Mutational analysis of a minibinder designed against a DUF7884 domain-containing protein

The target was a DUF7884 domain-containing protein from the bacterial candidate phyla, and the sequence used may represent one domain of it.

Target sequence: MIARLLPSPTAARAAAILREVFSGIQGPLSFRLWDGTGVPLSGDKPLCMVAIKSPEAFLHLIRNPSPYHFAEAYVQGKIDLEGDLFSVMPVANQLEEVRLPLLQKLRLVLSLWRR

The binder was a helical miniprotein of 94 residues.

Starting sequence: SEKEKLELAIRLLELGLERVEKAGGDKEKVAKLVIITILILARIFLSKKDREKFIKLAKAVYELIKEDPDLAREILSEMYRKIKEARKKEEEEQ

Modelled complex:
Amino acid sequence: MIARLLPSPTAARAAAILREVFSGIQGPLSFRLWDGTGVPLSGDKPLCMVAIKSPEAFLHLIRNPSPYHFAEAYVQGKIDLEGDLFSVMPVANQLEEVRLPLLQKLRLVLSLWRR
Amino acid sequence: SEKEKLELAIRLLELGLERVEKAGGDKEKVAKLVIITILILARIFLSKKDREKFIKLAKAVYELIKEDPDLAREILSEMYRKIKEARKKEEEEQ
Repeated sequence: MIARLLPSPTAARAAAILREVFSGIQGPLSFRLWDGTGVPLSGDKPLCMVAIKSPEAFLHLIRNPSPYHFAEAYVQGKIDLEGDLFSVMPVANQLEEVRLPLLQKLRLVLSLWRR
Repeated sequence: SEKEKLELAIRLLELGLERVEKAGGDKEKVAKLVIITILILARIFLSKKDREKFIKLAKAVYELIKEDPDLAREILSEMYRKIKEARKKEEEEQ
């Protein structure tokens, strides 16, 4: 699996990956990375912030993306949610609808990371 | 499968109960842990239509538990007990 061979990313690299993978996803959500870098989704102004606290938390999420692994990361304190917690649901619905194409895009983006 | 959903839910609830215990008297942290766990369980078990209906109930629950961490912990514990019961019944029917 390409993701398990990746080095710990800089925040700039993680932001680039998030921008590319989520380029087709809209909603009132933004990521905030461990250095403070914000990565808002397209569309509405953010009502909820997903704080990714470390490079290791980022890798945990992309290694095997799923609702369970997201929940596990939150429960373990690796990520946090700020603001309107319920505004995440429309984004989650979009991700569920396009799960396979999204996973394919993630794998492509990660393969290009090594360049 | 229903068995896989139950196992996933049990693992999530065990992690959540551990974190709620460690949060102690931090009301905001306890309330967030519980409501996020509830929302994810809804995604595991409910259809998209039922999840949309559930959101109004979930918001009301969150407003209650924000000020009542004992209620929040009780809700999480009861969900754990119910899902363990459901797993036991599923195993007996197999």

The target site was mostly helical. It offered a largely nonpolar surface formed by P67, Y68, A71, Y74, V75, L85, F86, M89 and A92, together with a strand and loop around L81 to G83 and a polar patch of N93, E96 and E97. All structures and outcomes described here were predicted by computation, and none was measured in an experiment.

In the starting design, L8, L12, L15 and R19 of binder helix 1 lay along target Y68, A71 and V75. Helix 2 crossed the site, from K32 at the target strand to R43 at the polar patch. Helix 3 covered target L85, F86 and M89 and formed salt bridges with E96 and E97. Each variant was built on and compared with the baseline, the best design up to that point. All mutations were in the binder; residues cited with numbers of 67 or higher belong to the target.

R11N/L33K was computed to be unfavorable. L33, in helix 2, had rested against target Y74, whereas R11, in helix 1, only grazed Y68. The variant could not be placed reliably on the target. Putting a charge into the nonpolar contact at position 33 was a plausible cause, although the two mutations were not separated.

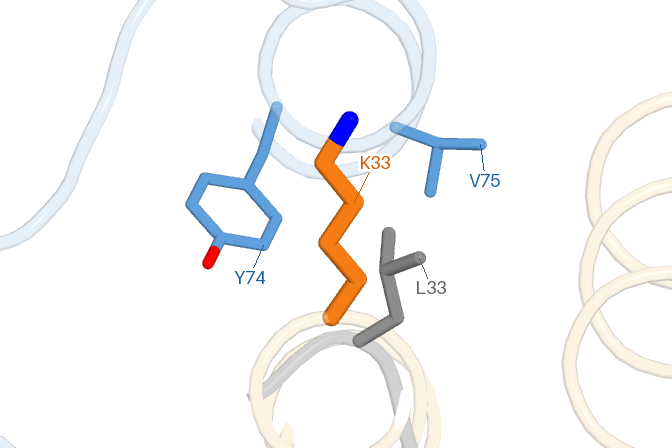
Binder mutation L33K with target Y74 and V75, showing the old side chain in gray, the new one in orange and target residues in blue. In every panel, a dashed line is a polar contact in that particular model; the description keeps to bonds found in a majority of the models.

R43K/I55M/Y62F was computed to be neutral and was not retained. K43 kept the salt bridge to target E96 but lacked the hydrogen bonds that arginine had made to N93 and the A92 backbone. In helix 3, M55 reached target F86 as well as M89, while F62 kept F86 and lost L85. These conservative exchanges either mattered little or offset one another.

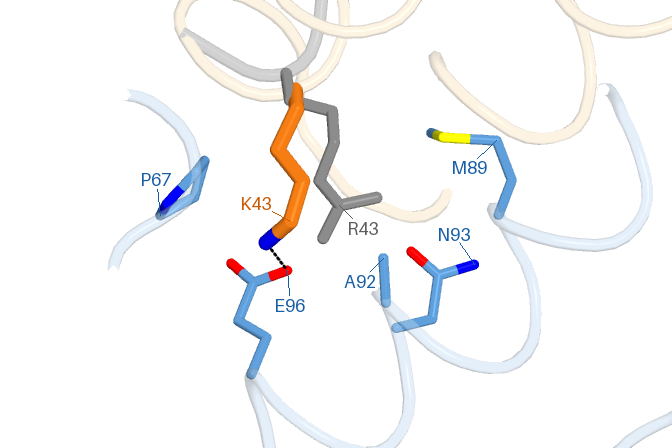
R43K with target P67, M89, A92, N93 and E96.

L8M/R11Y/K32Y/I55M was expected to hurt, and it gave no dependable model of the complex. K32 had formed a salt bridge with target D80 and a hydrogen bond to the L81 backbone, a pairing that an uncharged tyrosine could not reproduce. Changes at binder positions 8 and 11, beside target Y68, or at 55, beside M89, may also have contributed.

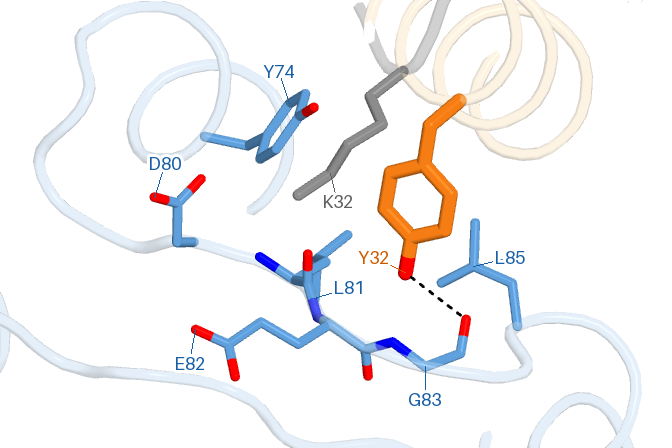
K32Y with target Y74, D80, L81, G83 and L85.

The combination R11I/G16Y/I35Y/R43E was computed to be unfavorable, and its placement was uncertain. R43E put a negative charge where arginine had paired with target E96, which suggested repulsion. The tyrosines also added bulk at G16, close to target V75, and at I35, which had lain against F86.

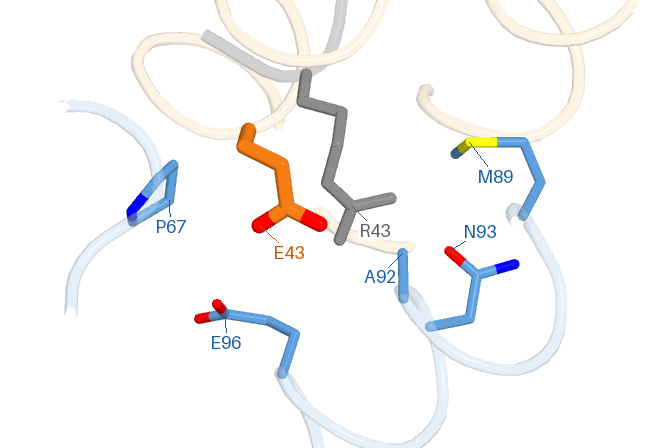
R43E with target A92, N93 and E96.

R19M/K59V/Y62F was expected to hurt. R19 had donated a hydrogen bond to the target V75 backbone, and K59 and Y62 had both contacted F86. Methionine cannot make that bond, and valine has less reach than lysine, but without a reliable structure for the variant the cause remained open.

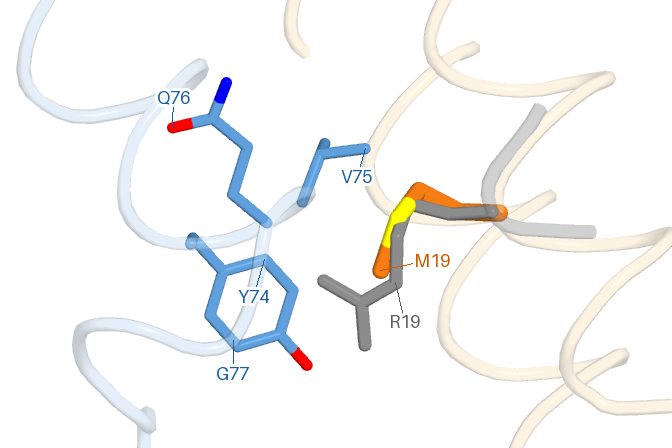
R19M with target Y74, V75, Q76 and G77.

For L15N/R19Y/I35W, the computed effect was unfavorable, and no well-defined complex emerged. L15 and R19 had both covered target V75, while I35 had met F86. A polar asparagine was probably a poor partner for valine, and the new aromatic rings may have been too large for their positions.

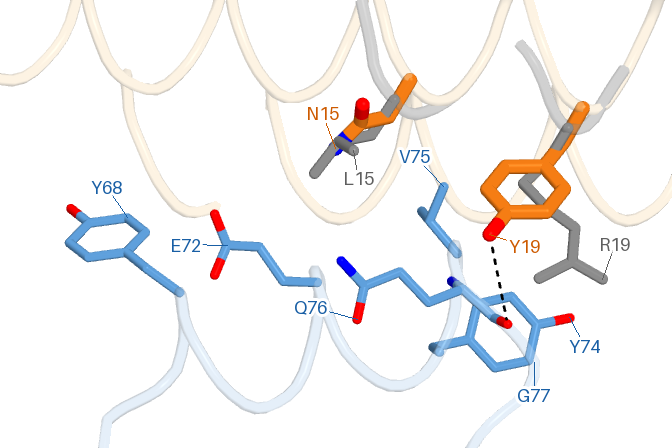
R19Y and L15N with target Y68, E72, V75 and Q76.

R19Q/K48F was expected to make little difference, so the starting design remained the baseline. Q19 still touched target V75 without the backbone hydrogen bond, and F48, in helix 3, stayed against N93 without the salt bridge to E97. Elsewhere, binder K32 gained contact with L85, and I40 with P67. Neither of the lost polar interactions appeared essential.

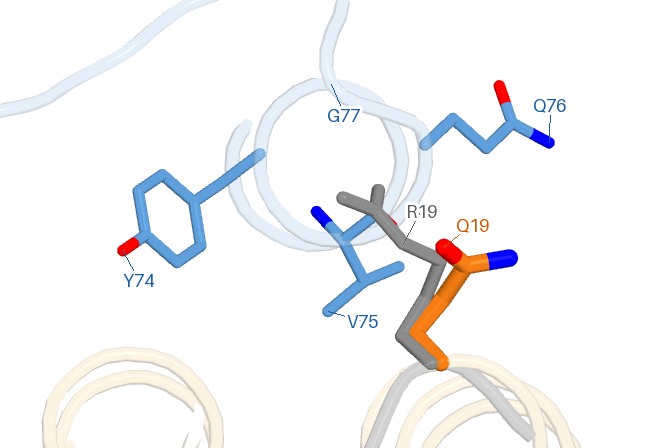
R19Q with target Y74, V75, Q76 and G77.

L39Y/I40A/K48R was computed to be favorable and became the baseline. In helix 2, L39 had contacted target F86, whereas Y39 lay against M89. I40 had pressed on target A71, but the smaller A40 only brushed Y68 and A71. R48 made only marginal contact with E96 and E97. Binder I44 now reached Y68, R43 shifted from M89 to P67, and K32 gained L85 while losing its salt bridge to D80. Enlarging one side chain and shrinking its neighbor may have seated helix 2 better, although no single mutation could be credited.

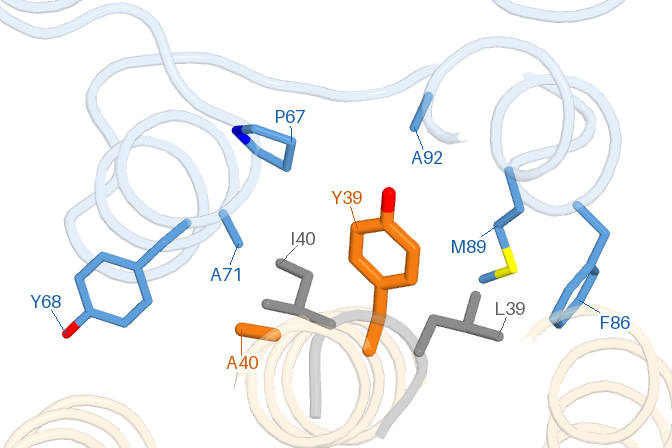
L39Y and I40A with target Y68, A71, F86 and M89.

On this background, L12F/R19H/I35M/I55T was expected to hurt. The original residues had contacted target Y68, V75, F86 and M89, respectively, and their replacements could not be positioned with confidence. Crowding by F12 or loss of nonpolar surface at T55 was plausible, but all three helices had changed at once.

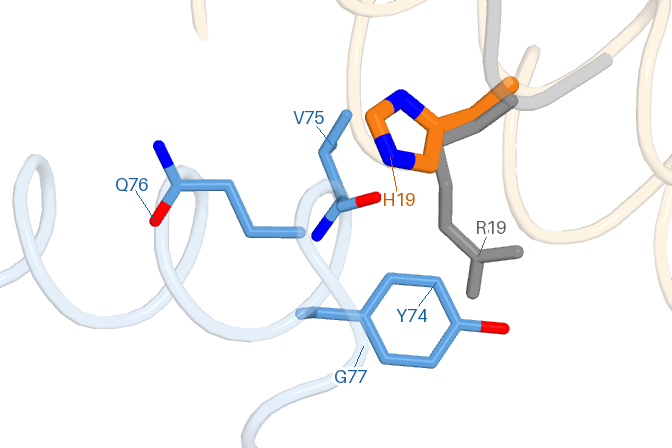
R19H with target Y74, V75, Q76 and G77.

K32M/L33F/I35M was computed to be strongly unfavorable, leaving the binding mode unresolved. Methionine removed the amino group through which K32 had bonded to the target L81 backbone. The other mutations reshaped side chains that had fitted against Y74 and F86, so this stretch of helix 2 probably lost polar and steric complementarity together.

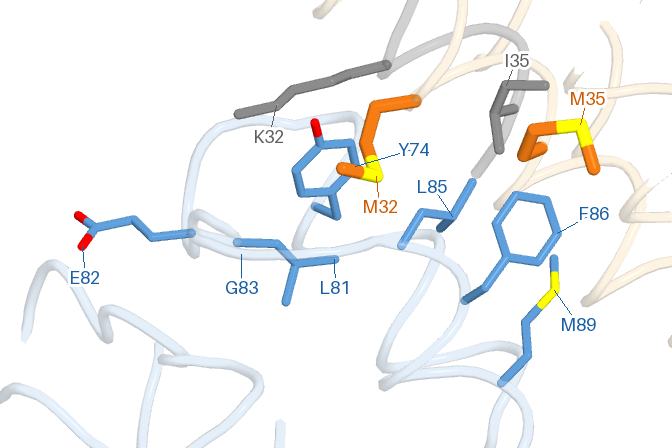
K32M and I35M with target Y74, L81, L85 and F86.

K32R/A58L was expected to help greatly, and both mutations were carried forward. R32 preserved the contact with target L85 and hydrogen-bonded to the backbone of G83 as well as L81, as a guanidinium group is well suited to bridging nearby carbonyls. In helix 3, A58 had scarcely reached target F86, whereas L58 extended onto M89. Binder I36 also gained L85, and R43 gained Y68. Better backbone bonding and fuller nonpolar packing could each have contributed.

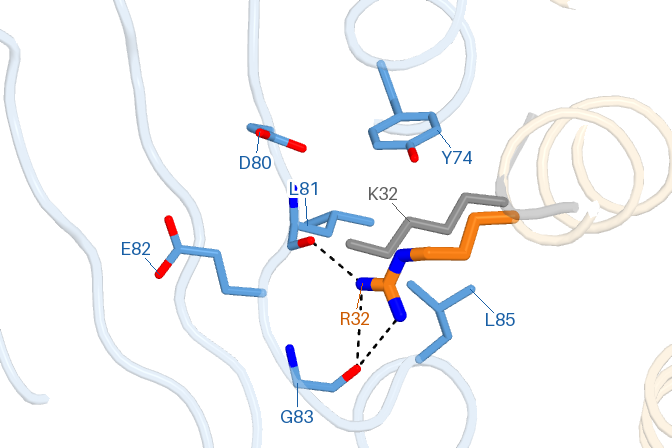
K32R with target D80, L81, E82, G83 and L85.

R32H/E52F/L58W was computed to be highly unfavorable and yielded no trustworthy arrangement of the two chains. Histidine was probably too short to span target L81 and G83, and tryptophan may have overfilled the space that L58 occupied beside M89. E52, in helix 3, had been only at the fringe of target N93.

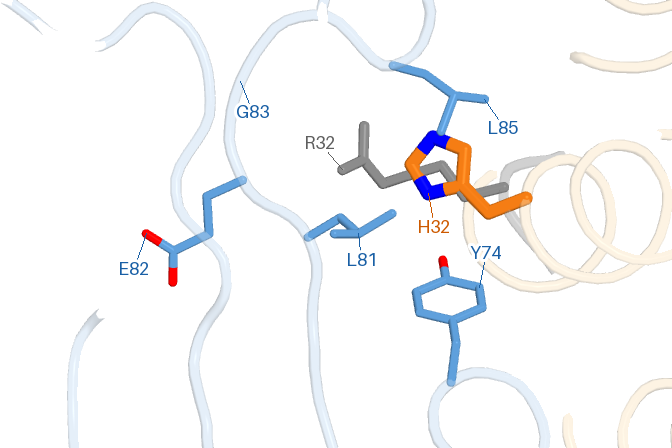
R32H with target Y74, L81, G83 and L85.

L12E/I55S/L58D was expected to hurt severely. In the baseline, L12 lay against target V75, and both I55 and L58 covered M89. The new contacts could not be assigned reliably, but the mutations placed two carboxylates and a small hydroxyl group opposite nonpolar surface, where shedding their water would likely be costly.

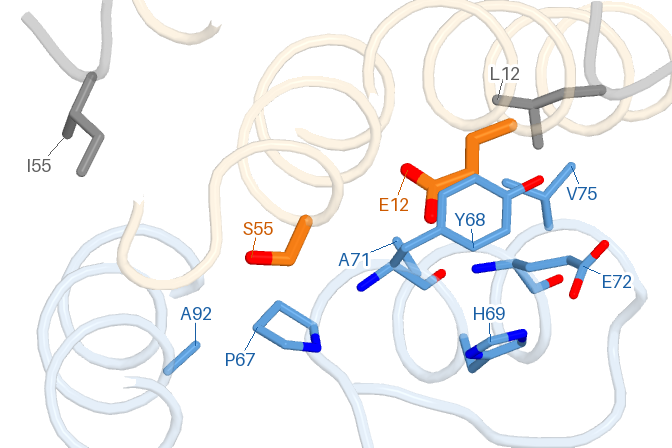
L12E and I55S, with the variant superimposed on the earlier design's pose, shown with target Y68, A71, E72, V75 and A92.

R11K/K22I/I36V/I44M was computed to be favorable and replaced the baseline. In helix 2, V36 retained the contacts of isoleucine with target A71, Y74 and L85, and M44 remained on Y68. In helix 1, K11 only skimmed Y68, and position 22 had no consistent target contact before or after. Binder L8 gained a backbone hydrogen bond to Y68 and L12 gained Y68 and E72, while A40 and R43 lost contact with Y68. This suggested a small repositioning around that tyrosine, since the contacts of the mutated residues did not themselves explain the gain.

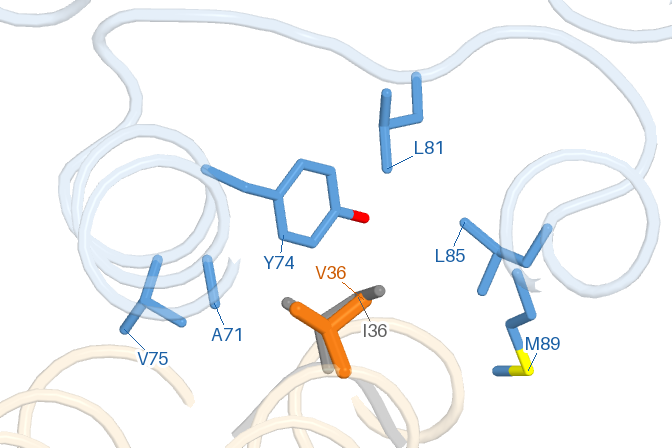
I36V with target A71, Y74, V75 and L85.

R19E/R43M was expected neither to help nor to hurt, and it was not kept. E19 stayed on target V75 and M43 on P67 and A92, but the hydrogen bonds of both arginines and the salt bridge from position 43 to E96 were lost. Binder Y39 and R51 formed new hydrogen bonds to target N93, which may have compensated.

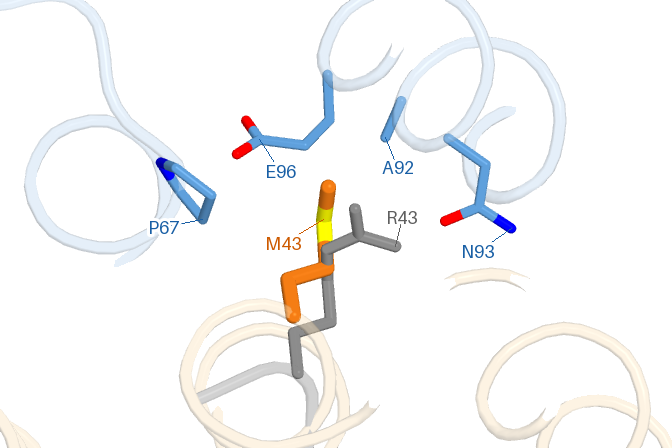
R43M with target P67, A92, N93 and E96.

The computed effect of R19K/L33I/K49E was neutral, leaving the baseline unchanged. K19 touched target V75 without bonding to its backbone. I33 kept V75 but lost Y74, which binder R32 now contacted, and position 49 stayed clear of the target. Although hydrogen bonds from binder L8 and Y39 also disappeared, the interface appeared to absorb these changes.

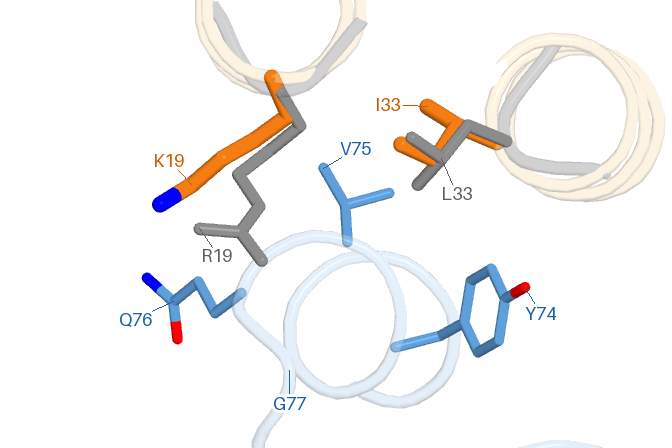
R19K and L33I with target Y74, V75, Q76 and G77.

R32L/L58I/Y62A was computed to be unfavorable. L32 lay against target Y74 but could not hydrogen-bond to L81 or G83. In helix 3, I58 no longer held M89, and A62 no longer reached F86. Binder I55 gained contact with F86, which apparently did not make up for these losses.

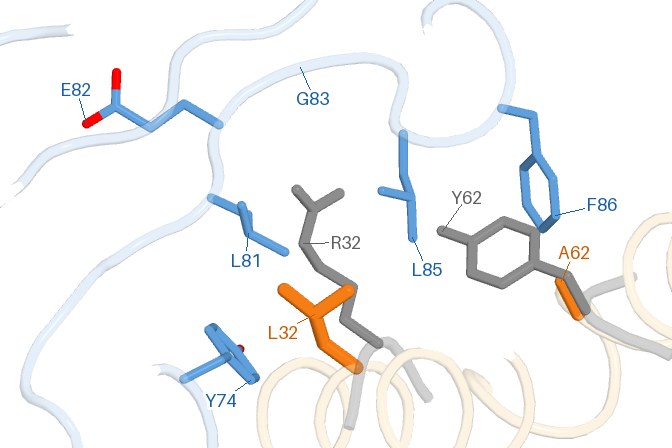
R32L and Y62A with target Y74, L81, G83, L85 and F86.

The best design overall carried R11K/K22I/K32R/I36V/L39Y/I40A/I44M/K48R/A58L. It was computed to be far more favorable than the starting design, and its interface was predicted with confidence.

Final sequence: SEKEKLELAIKLLELGLERVEIAGGDKEKVARLVIVTIYALARMFLSRKDREKFIKLLKAVYELIKEDPDLAREILSEMYRKIKEARKKEEEEQ

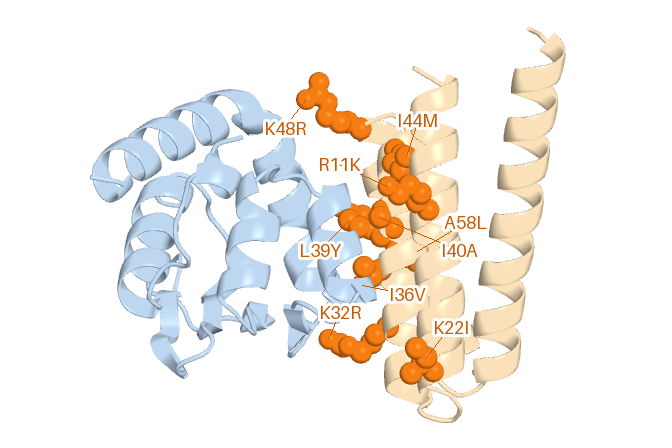
The final complex, with the target in pale blue, the binder in pale orange and side chains that differ from the start as orange spheres.

Because mutations were always made in groups, the preferences at individual positions were inferred. The predictions favored a long hydrogen-bond donor at binder position 32, preferably arginine, directed at the target L81 and G83 backbone. Along the rest of helix 2, they favored branched aliphatic residues at 33, 35 and 36 against target Y74, V75, L85 and F86, and tyrosine at 39 paired with alanine at 40. Target M89 was best covered by binder Y39, I55 and L58, and F86 by I35, K59 and Y62. Nonpolar side chains at binder positions 8, 12, 15 and 44 suited the surface from target Y68 to V75.

Several polar contacts were more negotiable: neutral variants included glutamine, glutamate or lysine at binder position 19, lysine or methionine at 43, and phenylalanine at 48. The predictions disfavored variants that removed the basic side chain at 32, put charged or polar residues at 12, 15, 33, 55 or 58, introduced aromatic bulk at 12, 16, 33, 35 or 58, or placed an acid at 43 opposite target E96.